A tyrosine on one of the target's helices, together with a phenylalanine on a nearby strand, gives the binding site its aromatic character. The target is a DUF4252 domain-containing protein from Prevotellaceae, possibly a single domain of it, and the binder is a 79-residue miniprotein. Every structure and outcome described here is computed, and none has been confirmed by experiment.

Target sequence: MKRKVFIFIMWLAAVITAQAQSGLSVSLLFEGKIIPQERMIETRVKGKSLTKYQLSFFRSVRFDLMDVKDIRRIRNLVEQDQQHSINSQSQKNHSLETIMLQLPKENGKNRYLCYKRLNSEITVVYMEGSLSSLDNLKNILK

Starting binder: MSTLEMEMKVGGYVFRVEIARIGSSPSENIIDFPEVINDPALMREIAAEMRRRGPRLGINKSFTFDAGGYRITVTRLSR

Co-folded model of the target and the binder:
């Protein structure tokens, strides 16, 4: 059964590399399982442009939602991940809500999740790197 | 060296984006990625051009436009 073992090993390798955001509730959002990808603006930054900020990975999705039920669904995913965060900061007023989470370290990397809602526009950002504190994210996200 | 490179997925298509500041000096063309990603008007304009021109753009083909003081080159990578 060497052929089945080879296929299984290749499958495991693909699964491992695809799990950069595994274990997060918001992974469903980044995978296009909540909001169709066609409705989102996804941005990814890698490489040397991140080094100045002590990051190795940056991924964001941005989209508009008009239905309060859908907005609450996205917000609930963030809240689920917040329950496992090491640190968090949040602010909310009439039109703007921000939530910034420091997530448990994984594979030797610090991880961060940011949520921003400005009226009907939602942005969710995931970051990894050596960046050591939540306060330093303000140099990256406004 | 003086350009910001990002990957964007818009309208179900994947693009490479190269952004350079319109200026008179290579040193003045340095762009930090937060400068771009935190400019919602610029990001919406880039996405709008991708939605408008992207479906008819062949894979590995590019277009260039100017917005917000930047010159932006968009290359389609895949669907």

At the start, the binder's first strand pairs with the target's strand through backbone hydrogen bonds to E42 and R44. Its first helix rests against the target's Y53, F58 and I140, and its second crosses the target's I41 and reaches E121. All mutations are in the binder, and each design is built on the best design so far and compared with it.

The S2→N variant is predicted to engage the target about as strongly as the starting design. Position 2 lies in the N-terminal loop, where neither serine nor asparagine makes a lasting contact.

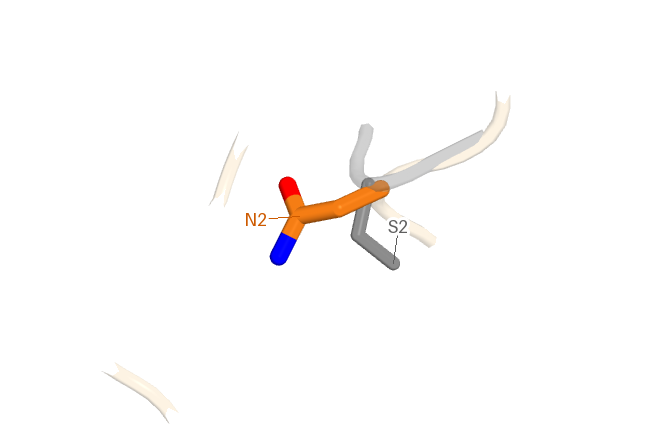
S2→N, with no target residue near enough to draw; close-ups show the old side chain in gray, the new in orange and target residues in blue. In every panel, a dashed line is a polar contact in that particular model; only those that persist from model to model count as bonds in the text.

According to the structural model, E5→N leaves binding essentially unaffected. On the first strand, glutamate only grazes the target's V45, and asparagine grazes V45 and S49. The binder's M6 loses contact with V45 at no evident cost.

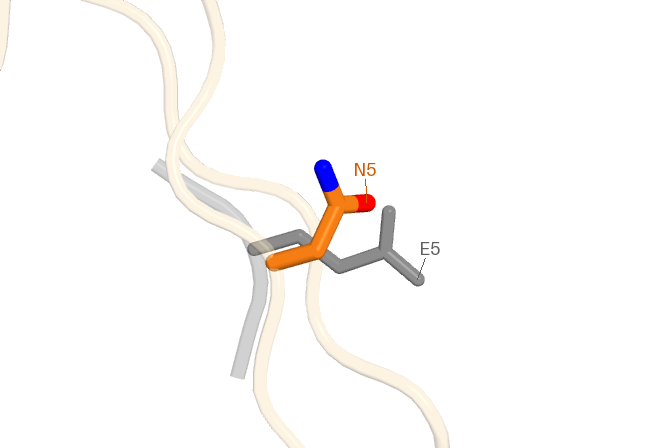
E5→N, with no target residue within drawing distance.

E5→K/F33→W/I37→G is expected to weaken binding greatly. In the first helix, F33 fills a largely hydrophobic pocket formed by the target's V45, S49, L50, Y53, F58 and I140. Tryptophan keeps V45 and F58 but otherwise shifts toward T43. Glycine gives up the contact of I37 with the target's F58, leaving a backbone hydrogen bond to R62, while K5 stays peripheral. Poorer filling of the pocket is a plausible cause, though the mutations cannot be separated.

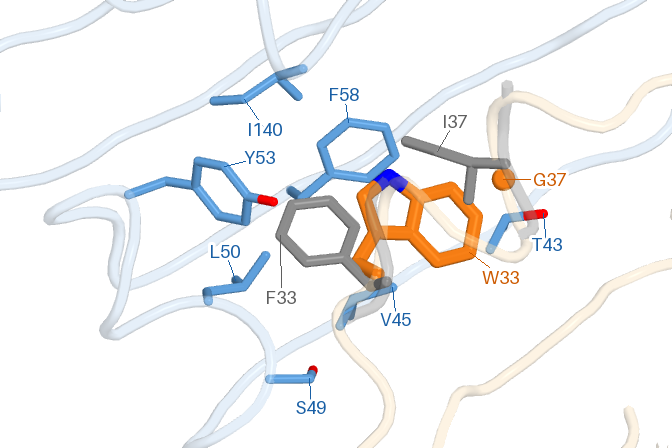
F33→W and I37→G beside the target's T43, V45, Y53, F58 and I140.

M8→R/F33→H/A47→R sharply weakens predicted binding. No reliable arrangement of the complex emerges, so the new contacts are unknown. The original residues meet the target's T43, the pocket and I41, respectively, and putting charged or polar groups at all these positions probably disrupts nonpolar packing.

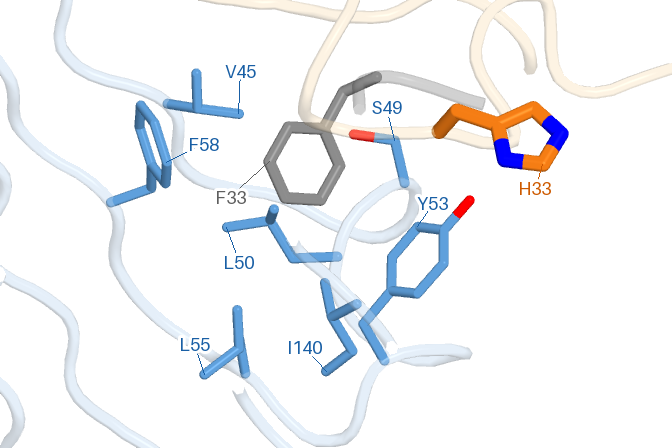
F33→H with the target's V45, L50, Y53, F58 and I140.

The E5→F/E7→A/F33→Y variant is modelled as engaging the target far less strongly than the starting design. F5 remains marginal, and A7 preserves the strand's backbone bond to the target's R44. Tyrosine retains most of the pocket contacts, apart from S49, but the binder's P34 leaves the target's I140 and N38 loses its bond to K142. The added hydroxyl may unsettle the helix, although the effect belongs to the combination.

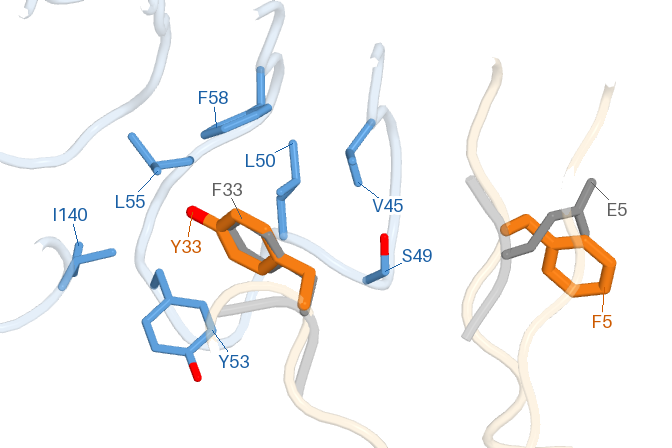
F33→Y and E5→F near the target's V45, S49, Y53, F58 and I140.

According to the model, M8→L/N38→R/M43→F greatly decreases binding. The complex has no dependable predicted geometry. N38, in the first helix, had hydrogen-bonded to the backbone of the target's I140 and K142, a role that a long, cationic arginine may fill poorly. The changes at M8 on the strand and M43 in the second helix could equally contribute.

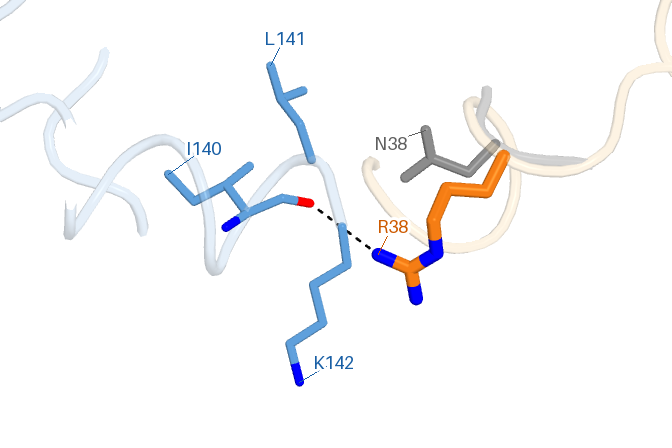
N38→R beside the target's I140, L141 and K142.

The expectation for P40→F is that binding stays about the same. Proline, in the second helix, lies just within reach of the target's R62, and phenylalanine rests against it more fully. Extra nonpolar contact seems to be worth little beside this charged residue.

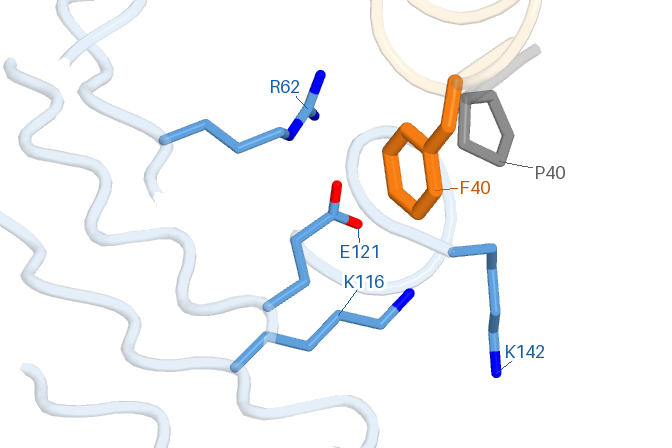
P40→F with the target's R62, K116, E121 and K142.

G12→A/R44→Q/R51→N severely weakens predicted binding. In the second helix, the binder's R44 trades a salt bridge with the target's E121 for a glutamine hydrogen bond to R62. N51 no longer reaches the backbone of the target's E38, and A12, in a loop, loses glycine's faint contact with that residue. The arginines' length and charge probably matter, but neither is tested alone.

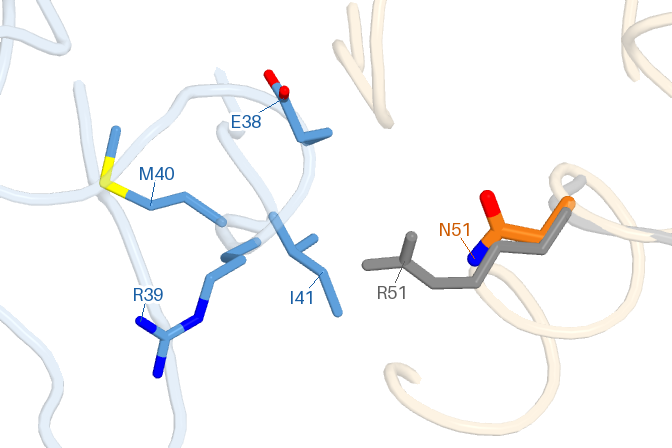
R51→N near the target's E38, R39, M40 and I41.

The K9→R/D32→N/M43→P variant is predicted to bind about as strongly as the starting design. On the strand, R9 keeps lysine's contacts with the target's Q37 and E42 and adds a salt bridge to E42. In the loop before the first helix, N32 replaces a salt bridge to the target's K52 with a hydrogen bond and releases Y53. P43 meets the target's R62, and the binder's R44 gains a salt bridge to D64. These gains and losses may cancel.

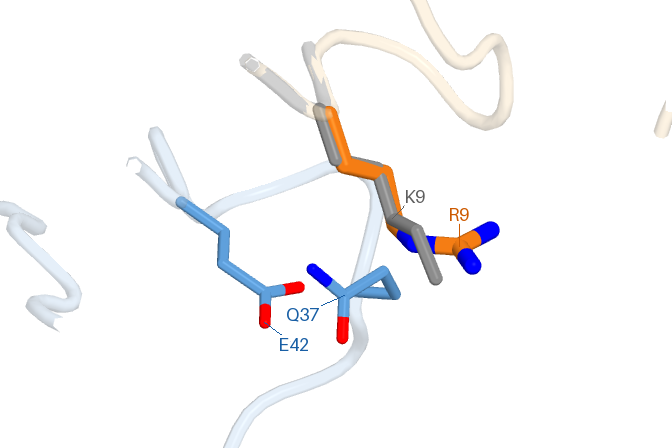
K9→R beside the target's Q37 and E42.

In the model, M6→W/F33→W/M43→T decreases binding. W6 covers the target's T43 and V45, as methionine did on this strand. W33 keeps most of the pocket and hydrogen-bonds to the backbone of S49, but loses L50. The binder's T43 finds the target's I41, while M8 slips off the target's T43. The bulky indoles may hinder a close fit despite the contacts they preserve.

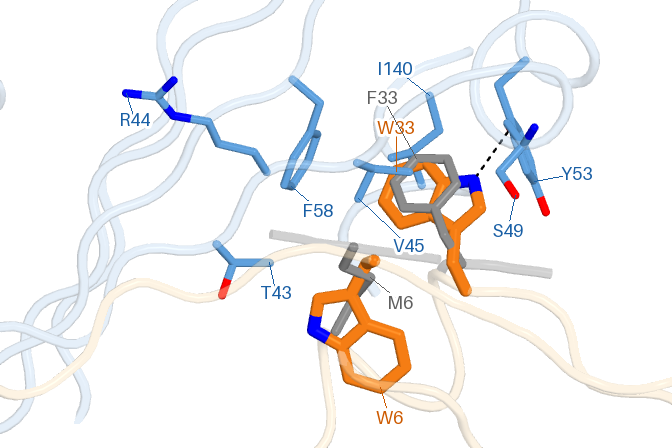
F33→W and M6→W with the target's T43, V45, S49, Y53, F58 and I140.

F33→E is expected to weaken binding drastically. Glutamate abandons the target's V45, L50, F58 and I140, forming instead a salt bridge with K52 and a hydrogen bond with Y53. The binder's D32 loses those same bonds, and N38 loses its bond to the target's K142. Since this mutation acts alone, it is good evidence that the pocket favors a hydrophobic occupant: the carboxylate appears merely to displace its neighbor's interactions.

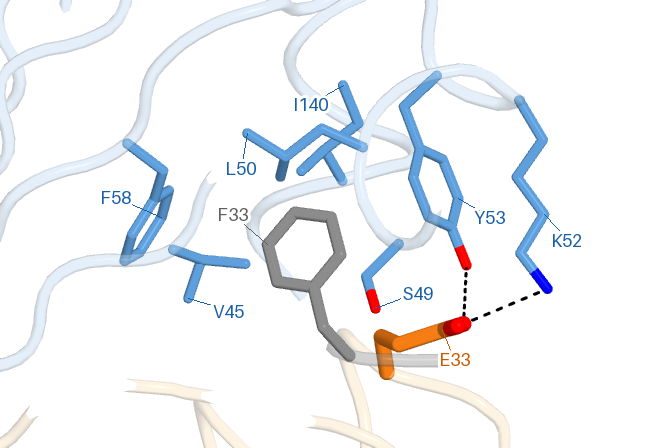
F33→E among the target's V45, L50, K52, Y53, F58 and I140.

D32→E/N38→D/A47→V has little effect on predicted binding. E32 preserves the acidic link to the target's K52 and the bond to Y53, and V47 sits against I41 as alanine did. D38, lacking the amide donor, loses the backbone bonds to the target's I140 and K142, and the binder's R51 releases E38. New contacts from the binder's E5 and E7 to the target's K46 may compensate.

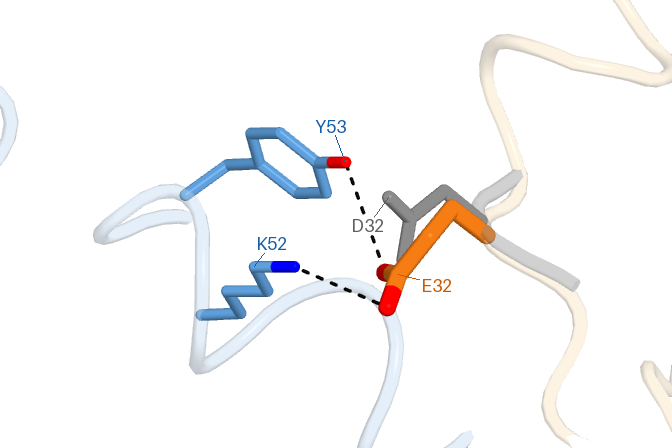
D32→E beside the target's K52 and Y53.

The P40→S variant is predicted to engage the target more strongly than the starting design, and it becomes the best design so far. Where proline hardly reached the target's R62, serine hydrogen-bonds to both R62 and E121. The binder's R44 also lies closer against E121 and adds a salt bridge to D64. Those arginine contacts arose in an earlier design without a net gain, and phenylalanine at position 40 was neutral, so the small hydroxyl's fit to this charged patch is the likelier explanation.

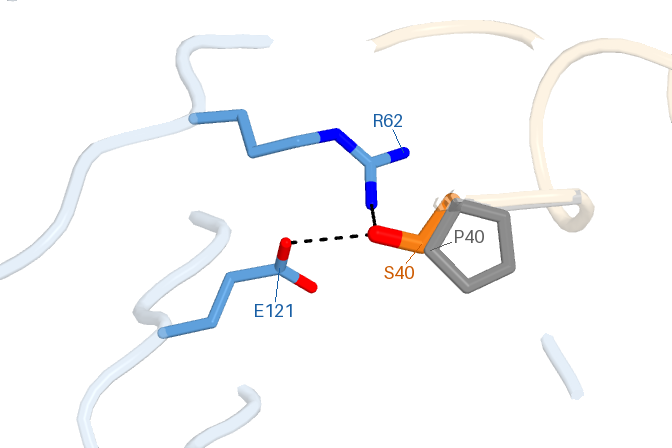
P40→S with the target's R62 and E121, the old binder superimposed on the new pose.

According to the model, M8→F/K9→R/G11→P, added to the S40 design, greatly decreases binding. F8 spans the target's I41 and T43, and P11, in the loop after the strand, meets Q37 and E38, but the binder's V10 loses I41. R9 keeps its backbone bond to the target's E42 yet now lies near the like charge of the target's R44. Arginine was tolerated here before, so the larger ring or the rigid proline may be steering it into repulsion.

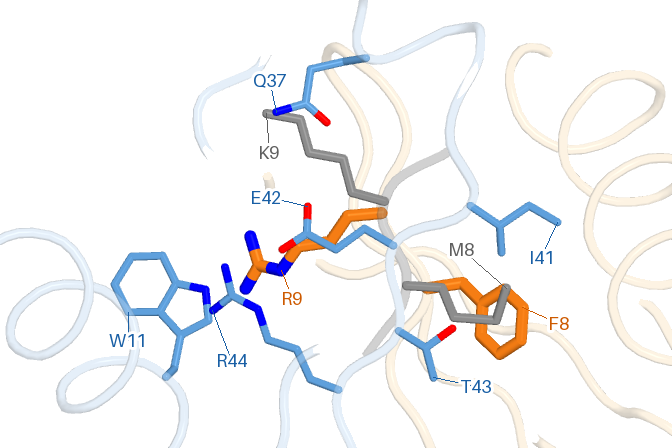
K9→R and M8→F with the target's Q37, I41, E42, T43 and R44.

E7→Q is expected to leave binding much as it is. The strand's hydrogen bond from this position to the target's R44 runs through the backbone, which glutamine supplies equally well.

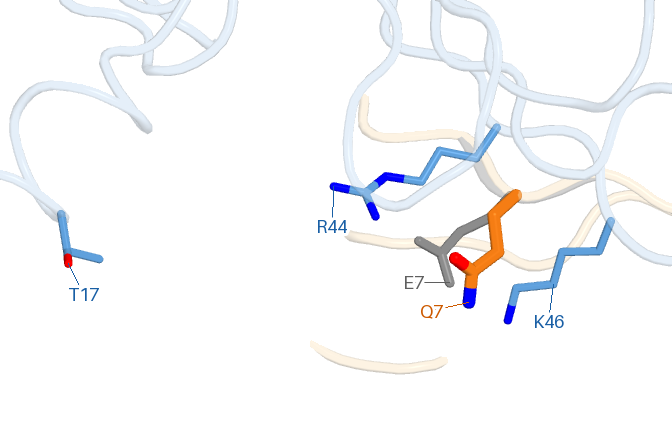
E7→Q near the target's T17, R44 and K46.

K9→N/D32→Q/P34→Y makes no clear difference to predicted binding. N9 retains the contacts with the target's Q37 and E42, Q32 hydrogen-bonds to K52 and Y53 without a salt bridge, and Y34 lies against Y53 and I140 as proline did in the first helix. The binder's M6 and F33 lose the target's V45, and F33 also loses S49, so this rim of the pocket appears to allow some adjustment.

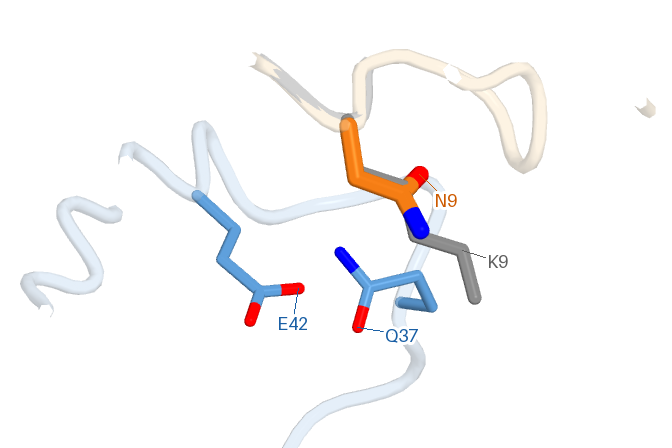
K9→N beside the target's Q37 and E42.

The M6→L/F33→M/M43→I variant is modelled as binding more strongly than the S40 design and replaces it as the best design so far. L6 keeps the target's T43 and V45. M33, hydrophobic but flexible, contacts just V45 and Y53 in the pocket, and I43 only brushes the target's I41, T43 and R62. These sparser contacts do not explain the gain. The binder's V10 leaves I41, but E5 now forms a backbone bond with the target's K46, which E7 also touches. Longer strand pairing may help, though it appeared earlier without net benefit, and no single mutation can take the credit.

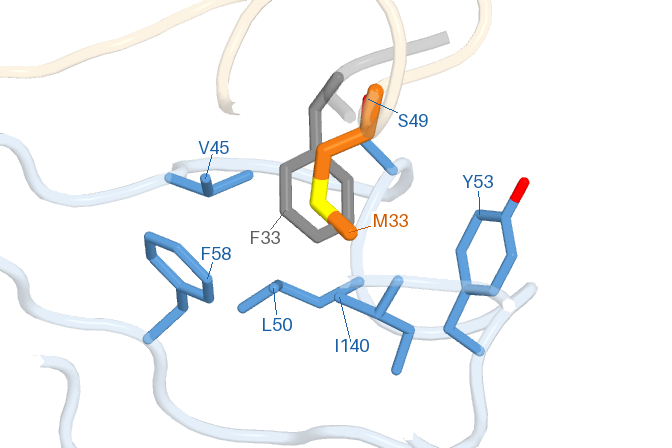
F33→M among the target's V45, S49, L50, Y53, F58 and I140.

In the model, E7→Q/D32→E/I37→V leaves binding about level with the best design so far. Q7 keeps its backbone bond to the target's R44 but gives up a salt bridge to K46, from which the binder's E5 also withdraws. E32 maintains the bonds to the target's K52 and Y53, and V37 still meets F58, now joined by the binder's M33. These conservative substitutions seem to preserve the essential chemistry, and they suggest that the K46 contacts are dispensable.

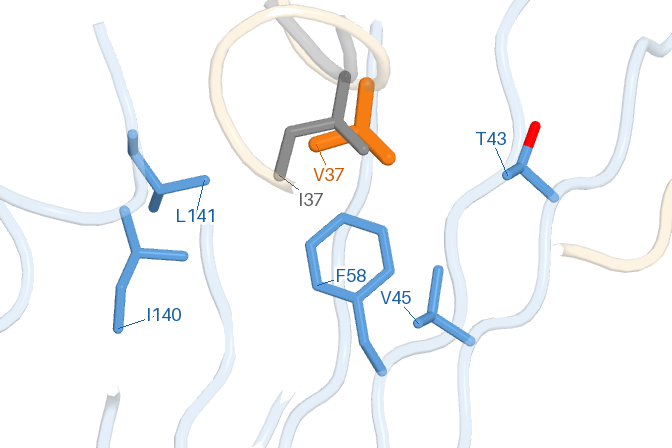
I37→V with the target's T43, V45, F58, I140 and L141.

A47→Q is expected to weaken binding substantially. Glutamine still touches the target's I41 from the second helix, but the binder's E7 loses its salt bridge to K46, K9 leaves Q37, and D32 sits less closely against Y53. With valine tolerated in an earlier combination, the inference is that a longer, polar side chain fits poorly against I41 and shifts the binder as a whole.

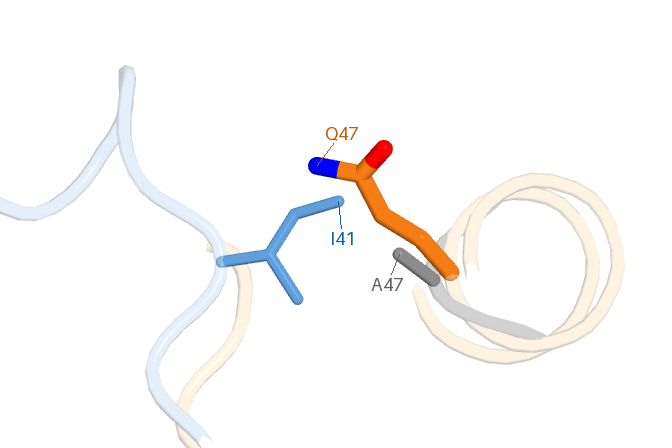
A47→Q beside the target's I41.

The best design overall carries M6→L/F33→M/P40→S/M43→I. It is predicted to bind more strongly than the starting design, and its interface is modelled with confidence.

Final binder: MSTLELEMKVGGYVFRVEIARIGSSPSENIIDMPEVINDSALIREIAAEMRRRGPRLGINKSFTFDAGGYRITVTRLSR

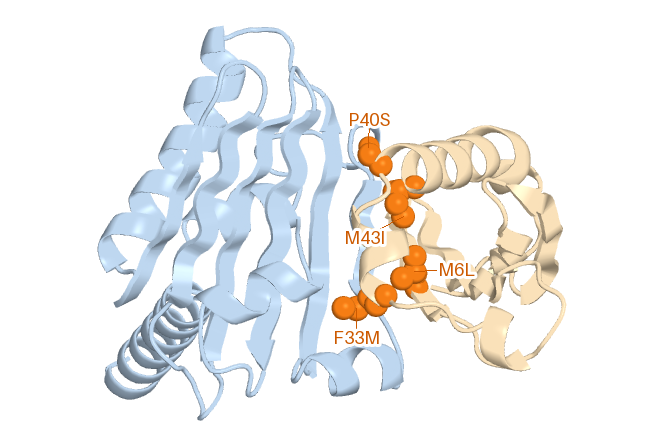
The final complex, with the target in pale blue, the binder in pale orange and the side chains that differ from the start as orange spheres.

For this target, the predictions favor a binder whose first strand pairs with the backbone at the target's E42 and R44, with moderately sized hydrophobic residues at positions 6 and 8 over T43 and V45. The side chains at 5, 7 and 9 have more freedom. Position 33 suits phenylalanine or methionine against the target's V45 and Y53, supported by isoleucine or valine at 37 against F58. Position 47 is best kept small and nonpolar over the target's I41.

Around this core, the predictions favor matched polar groups: an acid or amide at 32 for the target's K52, serine at 40 for E121, and arginine at 44 for D64 and E121. The binder's N38 and R51 bond to the target's backbone in the final design, although both can lose those bonds without a net predicted cost. The clearest things to avoid are an acidic residue at 33 and a long polar one at 47. Tryptophan, tyrosine or histidine at 33, glycine at 37 and the joint loss of the arginines at 44 and 51 also warrant caution, since each appears only in combinations predicted to bind more weakly.